Helical minibinder edits against a ModE family regulator

A phenylalanine midway along a long helix marked the centre of the binding site on the target, a ModE family transcriptional regulator from Bacteroidota. All structures here were predicted, and the binding outcomes were computed from them rather than measured.

Target sequence: MTGDDGNLIIDDYQFQLLKEIETTGSLMEATNKVGVSYRKAWGDLKNCEQSLGFPLLEKQRGGQDGGHTSLTEEGIRLIRAYEKLHERFQNEVNEVIIDFKRTIKGKK

Starting binder, 63 residues: SSKYIKLFREIATKLMDALLKYPEDEDEEEILKRAKKILKDGRRRFINLELEEVVEEIRRERR

Predicted structure:
């Protein structure tokens, strides 16, 4: 294991999971949509929170396992930033794709 | 801005290398699969660069 700093990044999987939780209000439903088990998703998100140093899911009072799960303010802020960066990358890639096509055309 | 130019040039270079490694009669699906992997990796690195600043801002606010 070589991930020893606290700057671990959420990936596409974790982003999708968090976004589905925000949309549905349910970790269980989010896991069904993403195609992973509840236990794996829970563990993955807890590891992510530990690496980041702040919570992503709201803590439920009394420790009850409810059907309702919501994101913290930090969680919402993080996935909104991810969404904007994903969109920004697509815009930048469009220019790289144009250059790539020109190079292919010059090769043929 | 300027820190992204180097990253996108690396992506373009890797895409070019992938094309040169597969001759003209190579399966187009394999070329596209390799290109998709290169773009996915580049996207992950791009997001990682900017998201680190957001994470640090959140950490500072929490103290």
């Amino acid at each position: 294991m070589t991930g020893d700093d606290g700057n671990l990044i959420i990936d596409d999987y974790q982003f999708q999971l968090l976004k589905e939780i925000e949309t549905t209000g349910s970790l269980m439903e989010a896991t069904n949509k993403v195609g992973v088990s509840y236990r794996k998703a829970w563990g993955d998100l807890k590891n992510c929170e530990q690496s980041l140093g702040f919570p992503l899911l709201e803590k439920q009072r009394g420790g009850q396992d409810g059907g309702h799960t919501s994101l913290t303010e930090e969680g919402i802020r993080l996935i909104r930033a991810y969404e904007k960066l994903h969109e920004r990358f697509q815009n930048e890639v469009n220019e790289v794709i144009i250059d790539f096509k020109r190079t292919i055309k010059g090769k043929k | 801005s300027s820190k992204y130019i180097k990253l996108f040039r690396e992506i373009a270079t890797k895409l070019m290398d992938a094309l040169l490694k597969y001759p003209e009669d190579e399966d187009e699906e394999e070329i596209l699969k390799r290109a998709k992997k290169i773009l996915k990796d580049g996207r992950r690195r791009f997001i990682n660069l900017e998201l680190e600043e957001v994470v640090e801002e959140i950490r500072r606010e929490r103290r």

That residue, Phe89, lay in a largely nonpolar strip and met both helices of the binder. Near one end of the strip, the target's Glu74 and Arg77 formed salt bridges with the binder's second helix. Each round was built on the running best and compared with it, and edits were dropped unless noted otherwise.

1. Phe46 to Asp with Ile47 to Leu was expected to give a weaker binder. Phe46 had rested against the target's Leu85, Arg88 and Phe89, whereas Asp found no steady partner. Leu47 kept target Tyr82 and Leu85 but lost His86. A short, charged side chain probably suited this nonpolar patch poorly, though either edit could have contributed.

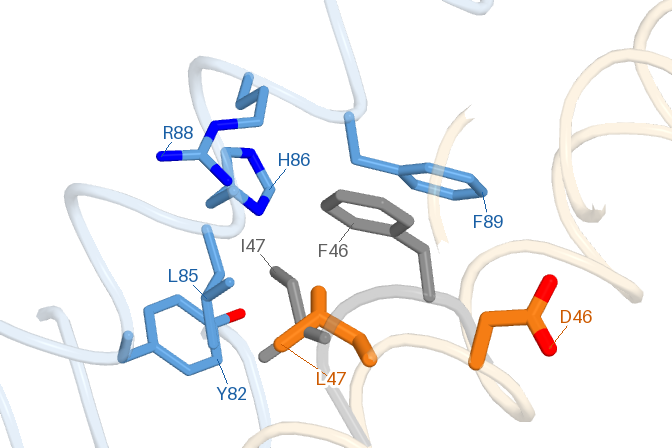
Phe46 to Asp and Ile47 to Leu near target Tyr82, Leu85 and Phe89, with old side chains gray, new ones orange and target residues blue. In every panel, a dashed line is a polar contact in that particular model; the text counts only contacts that most of the models share.

2. With Ile47 to Arg and Arg59 to Tyr, a far weaker binder was expected. No reliable placement emerged, so new contacts could not be read. Arg47 may have brought charge against the target's Tyr82 and Leu85, while Tyr59 may have forfeited hydrogen bonds to the target backbone at Ser51 and Leu52.

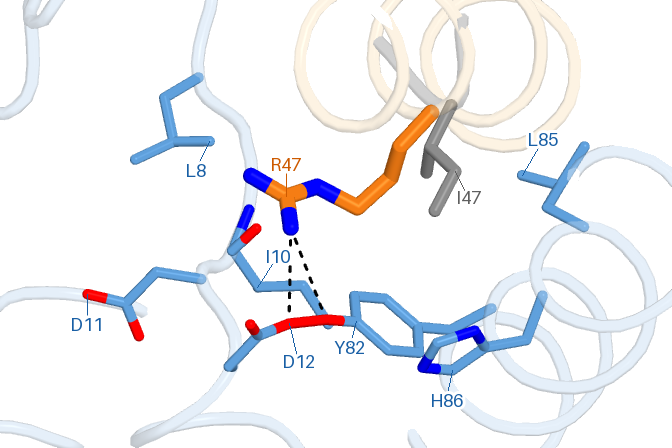
Ile47 to Arg near target Tyr82, Leu85 and His86.

3. Pro23 to Leu and Arg59 to Lys produced what was expected to be a stronger binder, and both were carried forward. Pro23 had lacked a steady contact, but Leu reached the target's Ile104 and Lys107. Lys59 still met target Phe54 and bonded to the Leu52 backbone, though no longer to Ser51. Binder Leu15 also gained target Val96. Longer nonpolar coverage by the first helix was a plausible cause, but neither edit was tested alone.

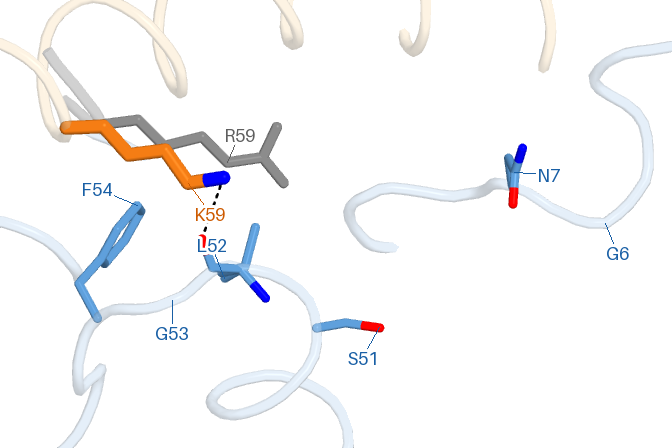
Arg59 to Lys near target Ser51, Leu52 and Phe54.

4. Leu20 to Asn plus Glu50 to Ala was expected to make a weaker binder. Leu20 had lain against the target's Phe100 and Thr103, while the polar Asn only grazed Phe100. Position 50 stayed on target Leu85. Binder Tyr4, Leu15 and Met16 also lost contacts, suggesting a looser first helix.

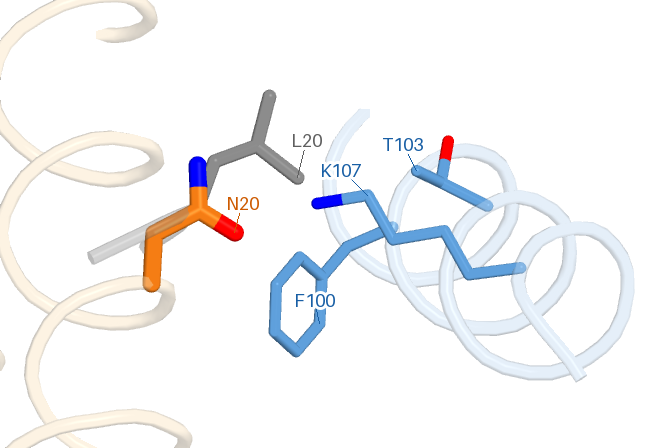
Leu20 to Asn near target Phe100, Thr103 and Lys107.

5. After Phe8 to Leu and Ala12 to Met, the design was expected to be a stronger binder and became the running best. The binder's new Leu8 kept target Phe89 and Glu92 but gave up Val93 and Val96. Met12 covered all of these, where Ala had only brushed Val96. The edits sat one helical turn apart, and together they may have spread nonpolar bulk more snugly over the surface.

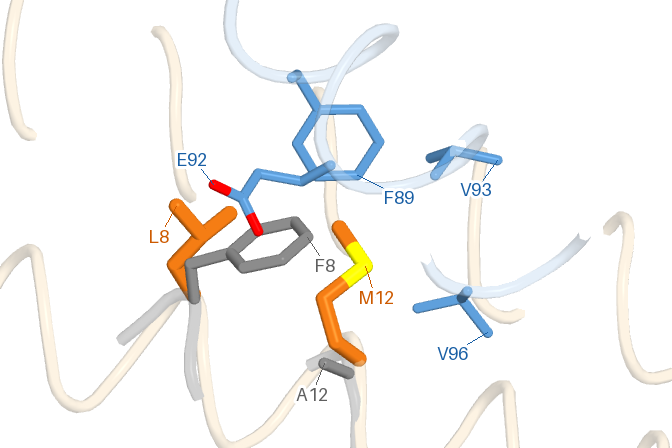
Phe8 to Leu and Ala12 to Met near target Phe89, Glu92, Val93 and Val96.

6. Met16 to Arg and Leu49 to Ala left predicted binding about the same. Arg16 kept the target's Val96 but lost Asp99 and Phe100, making no salt bridge with the aspartate. Position 49 had no steady target contact in either form. The extra packing of Met16 therefore seemed dispensable.

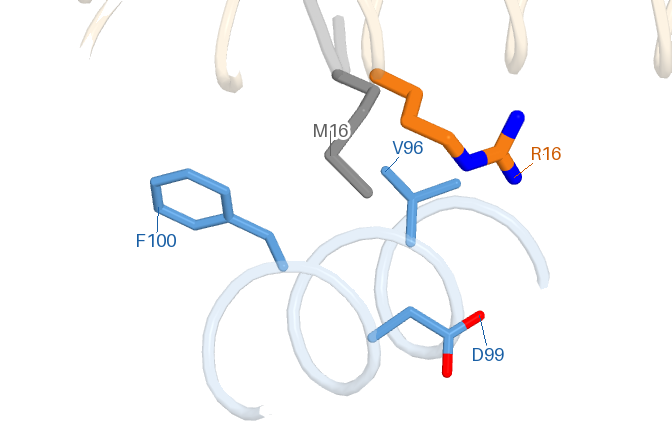
Met16 to Arg near target Val96, Asp99 and Phe100.

7. Leu39 to Ile with Glu52 to Arg was expected to be a comparable binder. Ile39 held the target's Val93 but not Phe89. Binder position 52 stayed against target Ile9 despite the reversed charge, perhaps because that contact needed only the side chain's carbon stem.

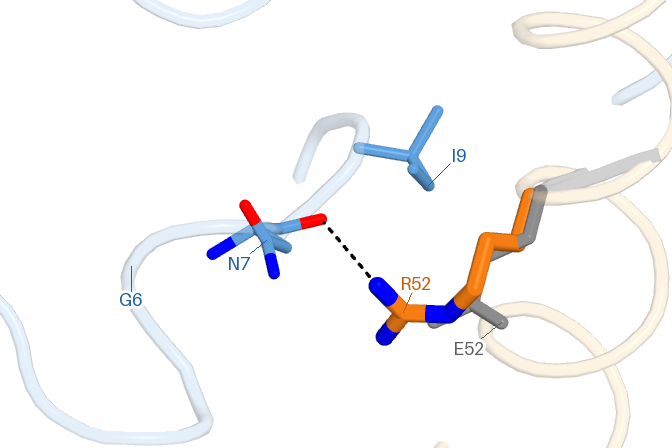
Glu52 to Arg near target Gly6, Asn7 and Ile9.

8. Asp27 to Pro and Arg63 to Gln made no appreciable difference to expected binding. Both sat outside the binder's helices, without steady target contact before or after, which probably explained the tolerance.

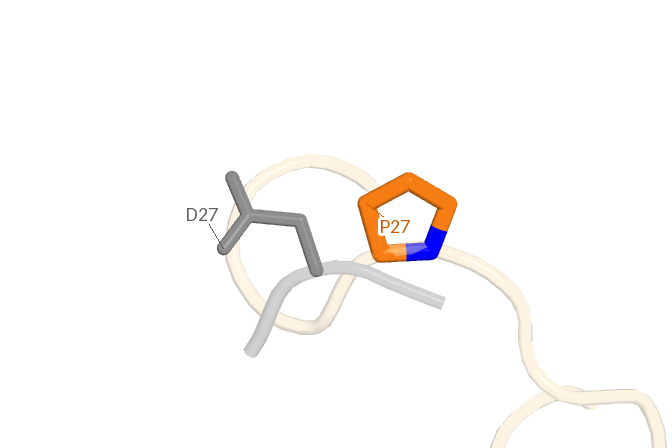
Asp27 to Pro, with no target residue near enough to draw.

9. Leu15 to Phe and Leu51 to Asp were expected to yield a far weaker binder. The complex could not be modelled with confidence. Leu51 had nestled among the target's Ile9, Ala81, Tyr82 and Leu85, where burying a carboxylate would probably be costly. The larger Phe15 might also have crowded target Val96.

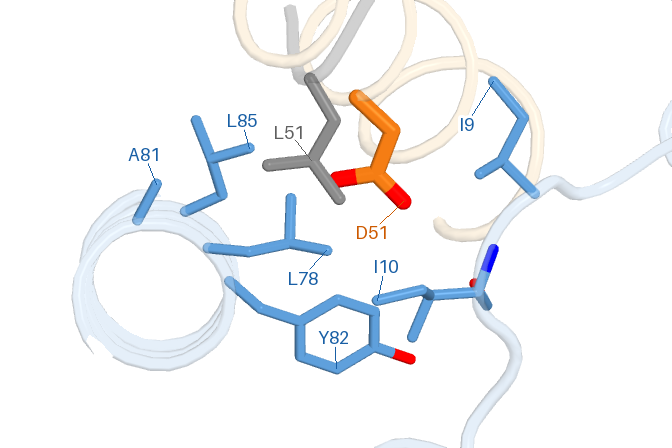
Leu51 to Asp near target Ile9, Ala81, Tyr82 and Leu85.

10. The design with Leu15 to Val and Arg44 to Leu was expected to be a much weaker binder. The shorter Val15 scarcely reached the target's Val96, and Leu44 only skimmed target Leu8, on which Arg44 had rested. Binder Tyr22 lost target Phe100 and Ile104. New contacts with target Ile10 apparently did not make up for the thinner packing.

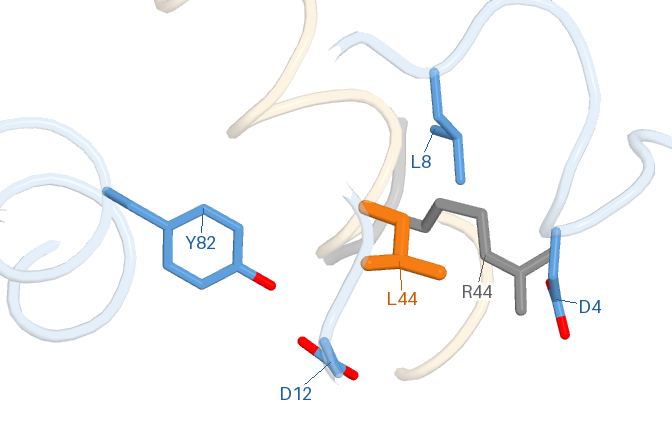
Arg44 to Leu near target Leu8, Asp12 and Tyr82.

11. For Leu19 to Met with Glu57 to Gln, the prediction was a weaker binder. Met19 kept the target's Phe100 and added Ile97, but neutral Gln57 lost the salt bridge to target Arg77. Binder Tyr22 again left target Phe100 and Ile104. These losses may have outweighed the methionine's added reach.

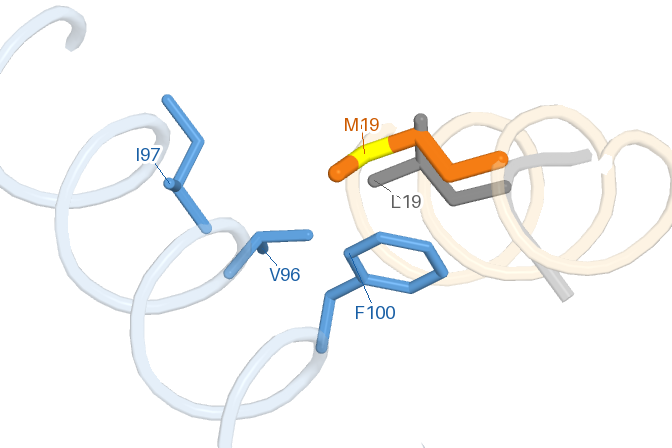
Leu19 to Met near target Val96, Ile97 and Phe100.

12. Leu39 to Phe and Ile58 to Met were expected to make a far weaker binder. Phe39 still met the target's Phe89 and Val93, and Met58 added target Leu78 to Phe54, Glu74 and Arg77, so local contacts did not explain the drop. Altered packing may have acted at a distance, since binder Tyr22 lost its contacts and Glu57 its salt bridge.

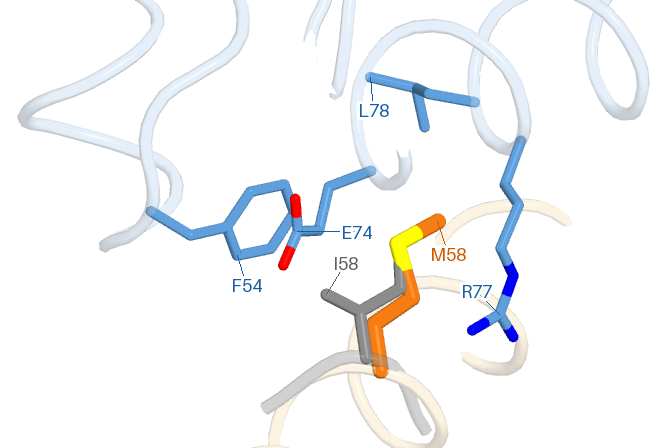
Ile58 to Met near target Phe54, Glu74, Arg77 and Leu78.

13. With Arg43 to Phe and Glu61 to Asn, a much weaker binder was predicted. Phe43 kept the target's Phe89 but exchanged His86 for Glu92 and Val93, while the short, neutral Asn61 lost the salt bridge to target Arg77. The binder shifted, pulling its Leu8 and Ile11 off Phe89, and new contacts near target Phe100 evidently did not compensate.

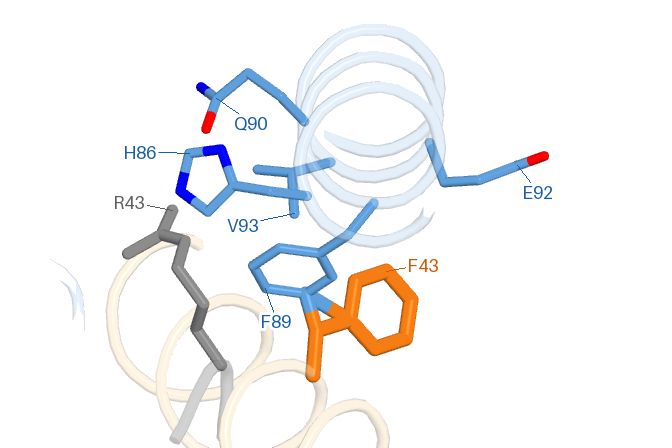
Arg43 to Phe near target His86, Phe89, Glu92 and Val93.

14. Tyr4 to Arg plus Leu23 to Ile was expected to bind about as well as the running best. Arg4 lost only a glancing touch on the target's Arg88. Ile23 preserved the contacts with target Ile104 and Lys107, suggesting that either branched nonpolar residue could serve.

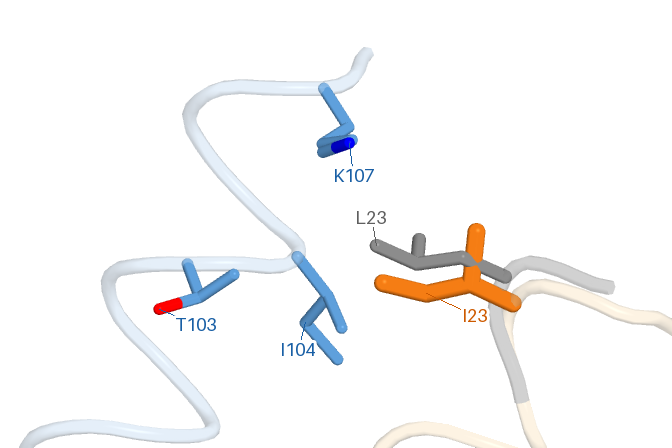
Leu23 to Ile near target Thr103, Ile104 and Lys107.

15. Editing binder Leu8 to Ile and Lys59 to Arg left expected binding essentially unchanged. Ile8 retained the target's Phe89 and Glu92, and Arg59 regained its hydrogen bond to the backbone of target Ser51. Lys and Arg thus looked interchangeable, which pointed indirectly to Leu23 in round 3.

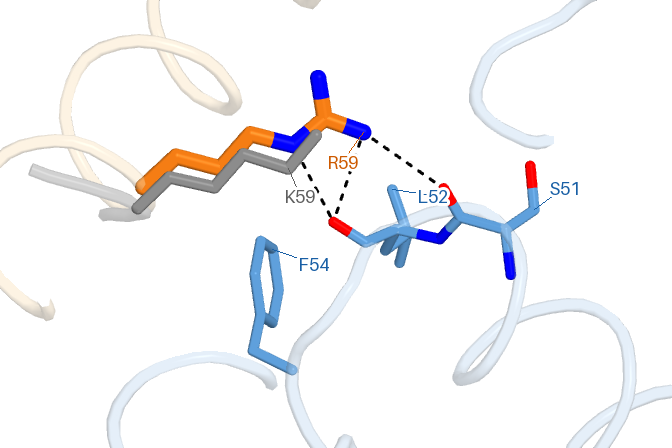
Lys59 to Arg near target Ser51, Leu52 and Phe54.

16. Tyr4 to Val and Val55 to Ile gave a binder of similar predicted strength. Position 4 remained at the fringe of the target's Arg88. Ile55 kept target Leu52 and Phe54 and reached Leu78, while binder Asn48 lost target Leu8 and Ile9. There seemed to be room for the extra carbon, without net benefit.

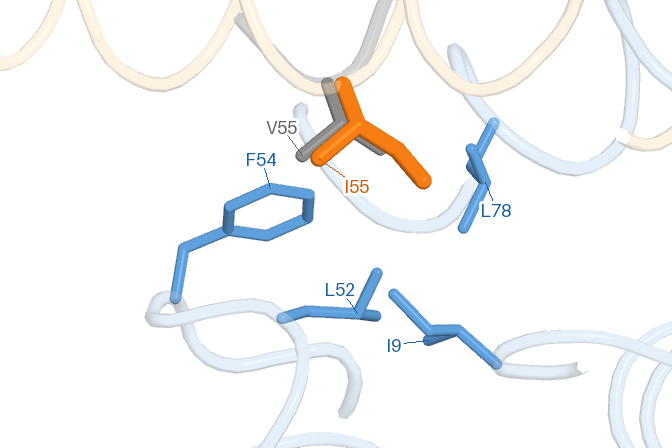
Val55 to Ile near target Leu52, Phe54 and Leu78.

17. Phe46 to Met with Asn48 to Val was expected to be a far weaker binder. Met46 kept the target's Phe89 but lost Leu85 and Arg88. Val48 stayed on target Leu8 but, lacking an amide side chain, lost the hydrogen bond to the Ile9 backbone. Either loss could have mattered, and round 1 also hinted that the broad ring was useful.

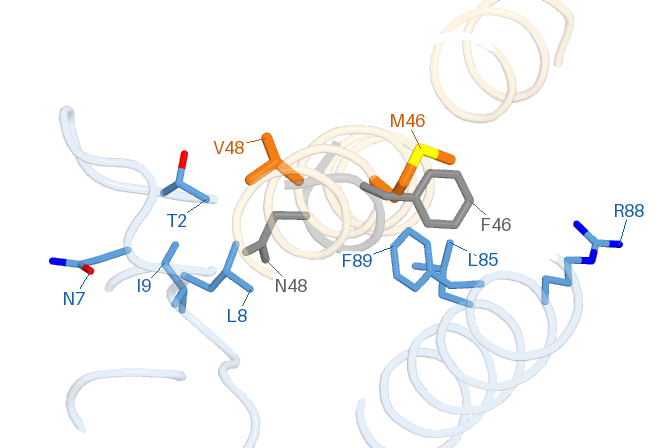
Phe46 to Met and Asn48 to Val near target Leu8, Ile9, Leu85, Arg88 and Phe89.

18. Leu23 to Glu and Arg43 to Phe were expected to give a much weaker binder. Glu23 lost the target's Ile104 and Lys107, despite the lysine's opposite charge. Phe43 again traded target His86 for Glu92 and Val93, and binder Leu8 and Ile11 slid off Phe89. The shift shared with round 13 implicated Phe43, although it was never tried alone.

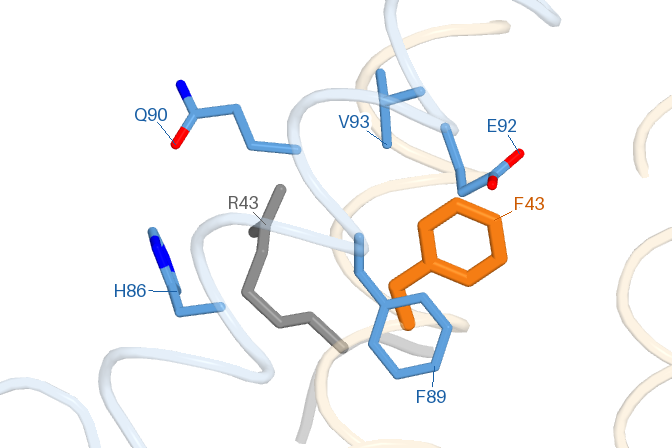
Arg43 to Phe near target His86, Phe89, Glu92 and Val93.

19. After Leu39 to Ile and Glu52 to Ile, predicted binding was about level with the running best. Ile39 again kept the target's Val93 and lost Phe89. Ile52 leaned on target Ile9 as Glu and Arg had, suggesting that charge mattered little there.

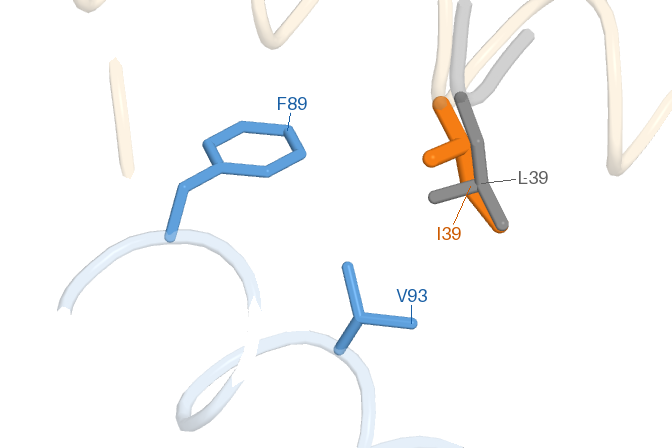
Leu39 to Ile near target Phe89 and Val93.

The best design overall came from round 5 and carried Phe8 to Leu, Ala12 to Met, Pro23 to Leu and Arg59 to Lys. It was expected to be a far stronger binder than the start, and its interface was modelled with confidence.

Final binder: SSKYIKLLREIMTKLMDALLKYLEDEDEEEILKRAKKILKDGRRRFINLELEEVVEEIKRERR

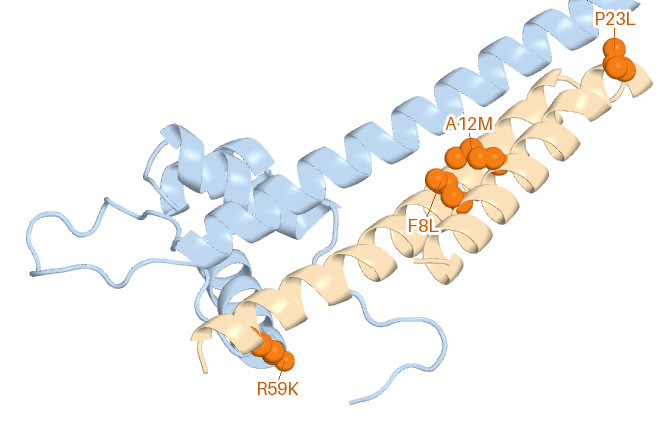
The final complex, with the target pale blue, the binder pale orange and side chains that differ from the start as orange spheres.

The predictions favored continuous nonpolar coverage of the target's helix, though paired edits left each position's share uncertain. On the binder's first helix, that meant Leu or Ile at 8 with Met12 over target Phe89 to Val96, leucines at 15, 19 and 20 along target Val96 and Phe100, and Leu or Ile at 23 against target Ile104. On the second helix, it meant Leu or Ile at 39, aromatic Phe46 with aliphatic Ile47 and Leu51 around target Leu85, and Val or Ile at 55 with Ile58 beside target Phe54.

The favored polar residues on the binder were Arg43 by target His86, Arg44 and Asn48 by target Leu8 and Ile9, Glu57 and Glu61 opposite target Arg77, and Lys or Arg at 59 for the target backbone. Binder positions 4, 16, 27, 49, 52 and 63 tolerated the edits tried. The predictions argued against charged or polar replacements at 20, 23, 46, 47 and 51, against phenylalanine at 15, 39 or 43, and against neutralizing the acids that faced target Arg77.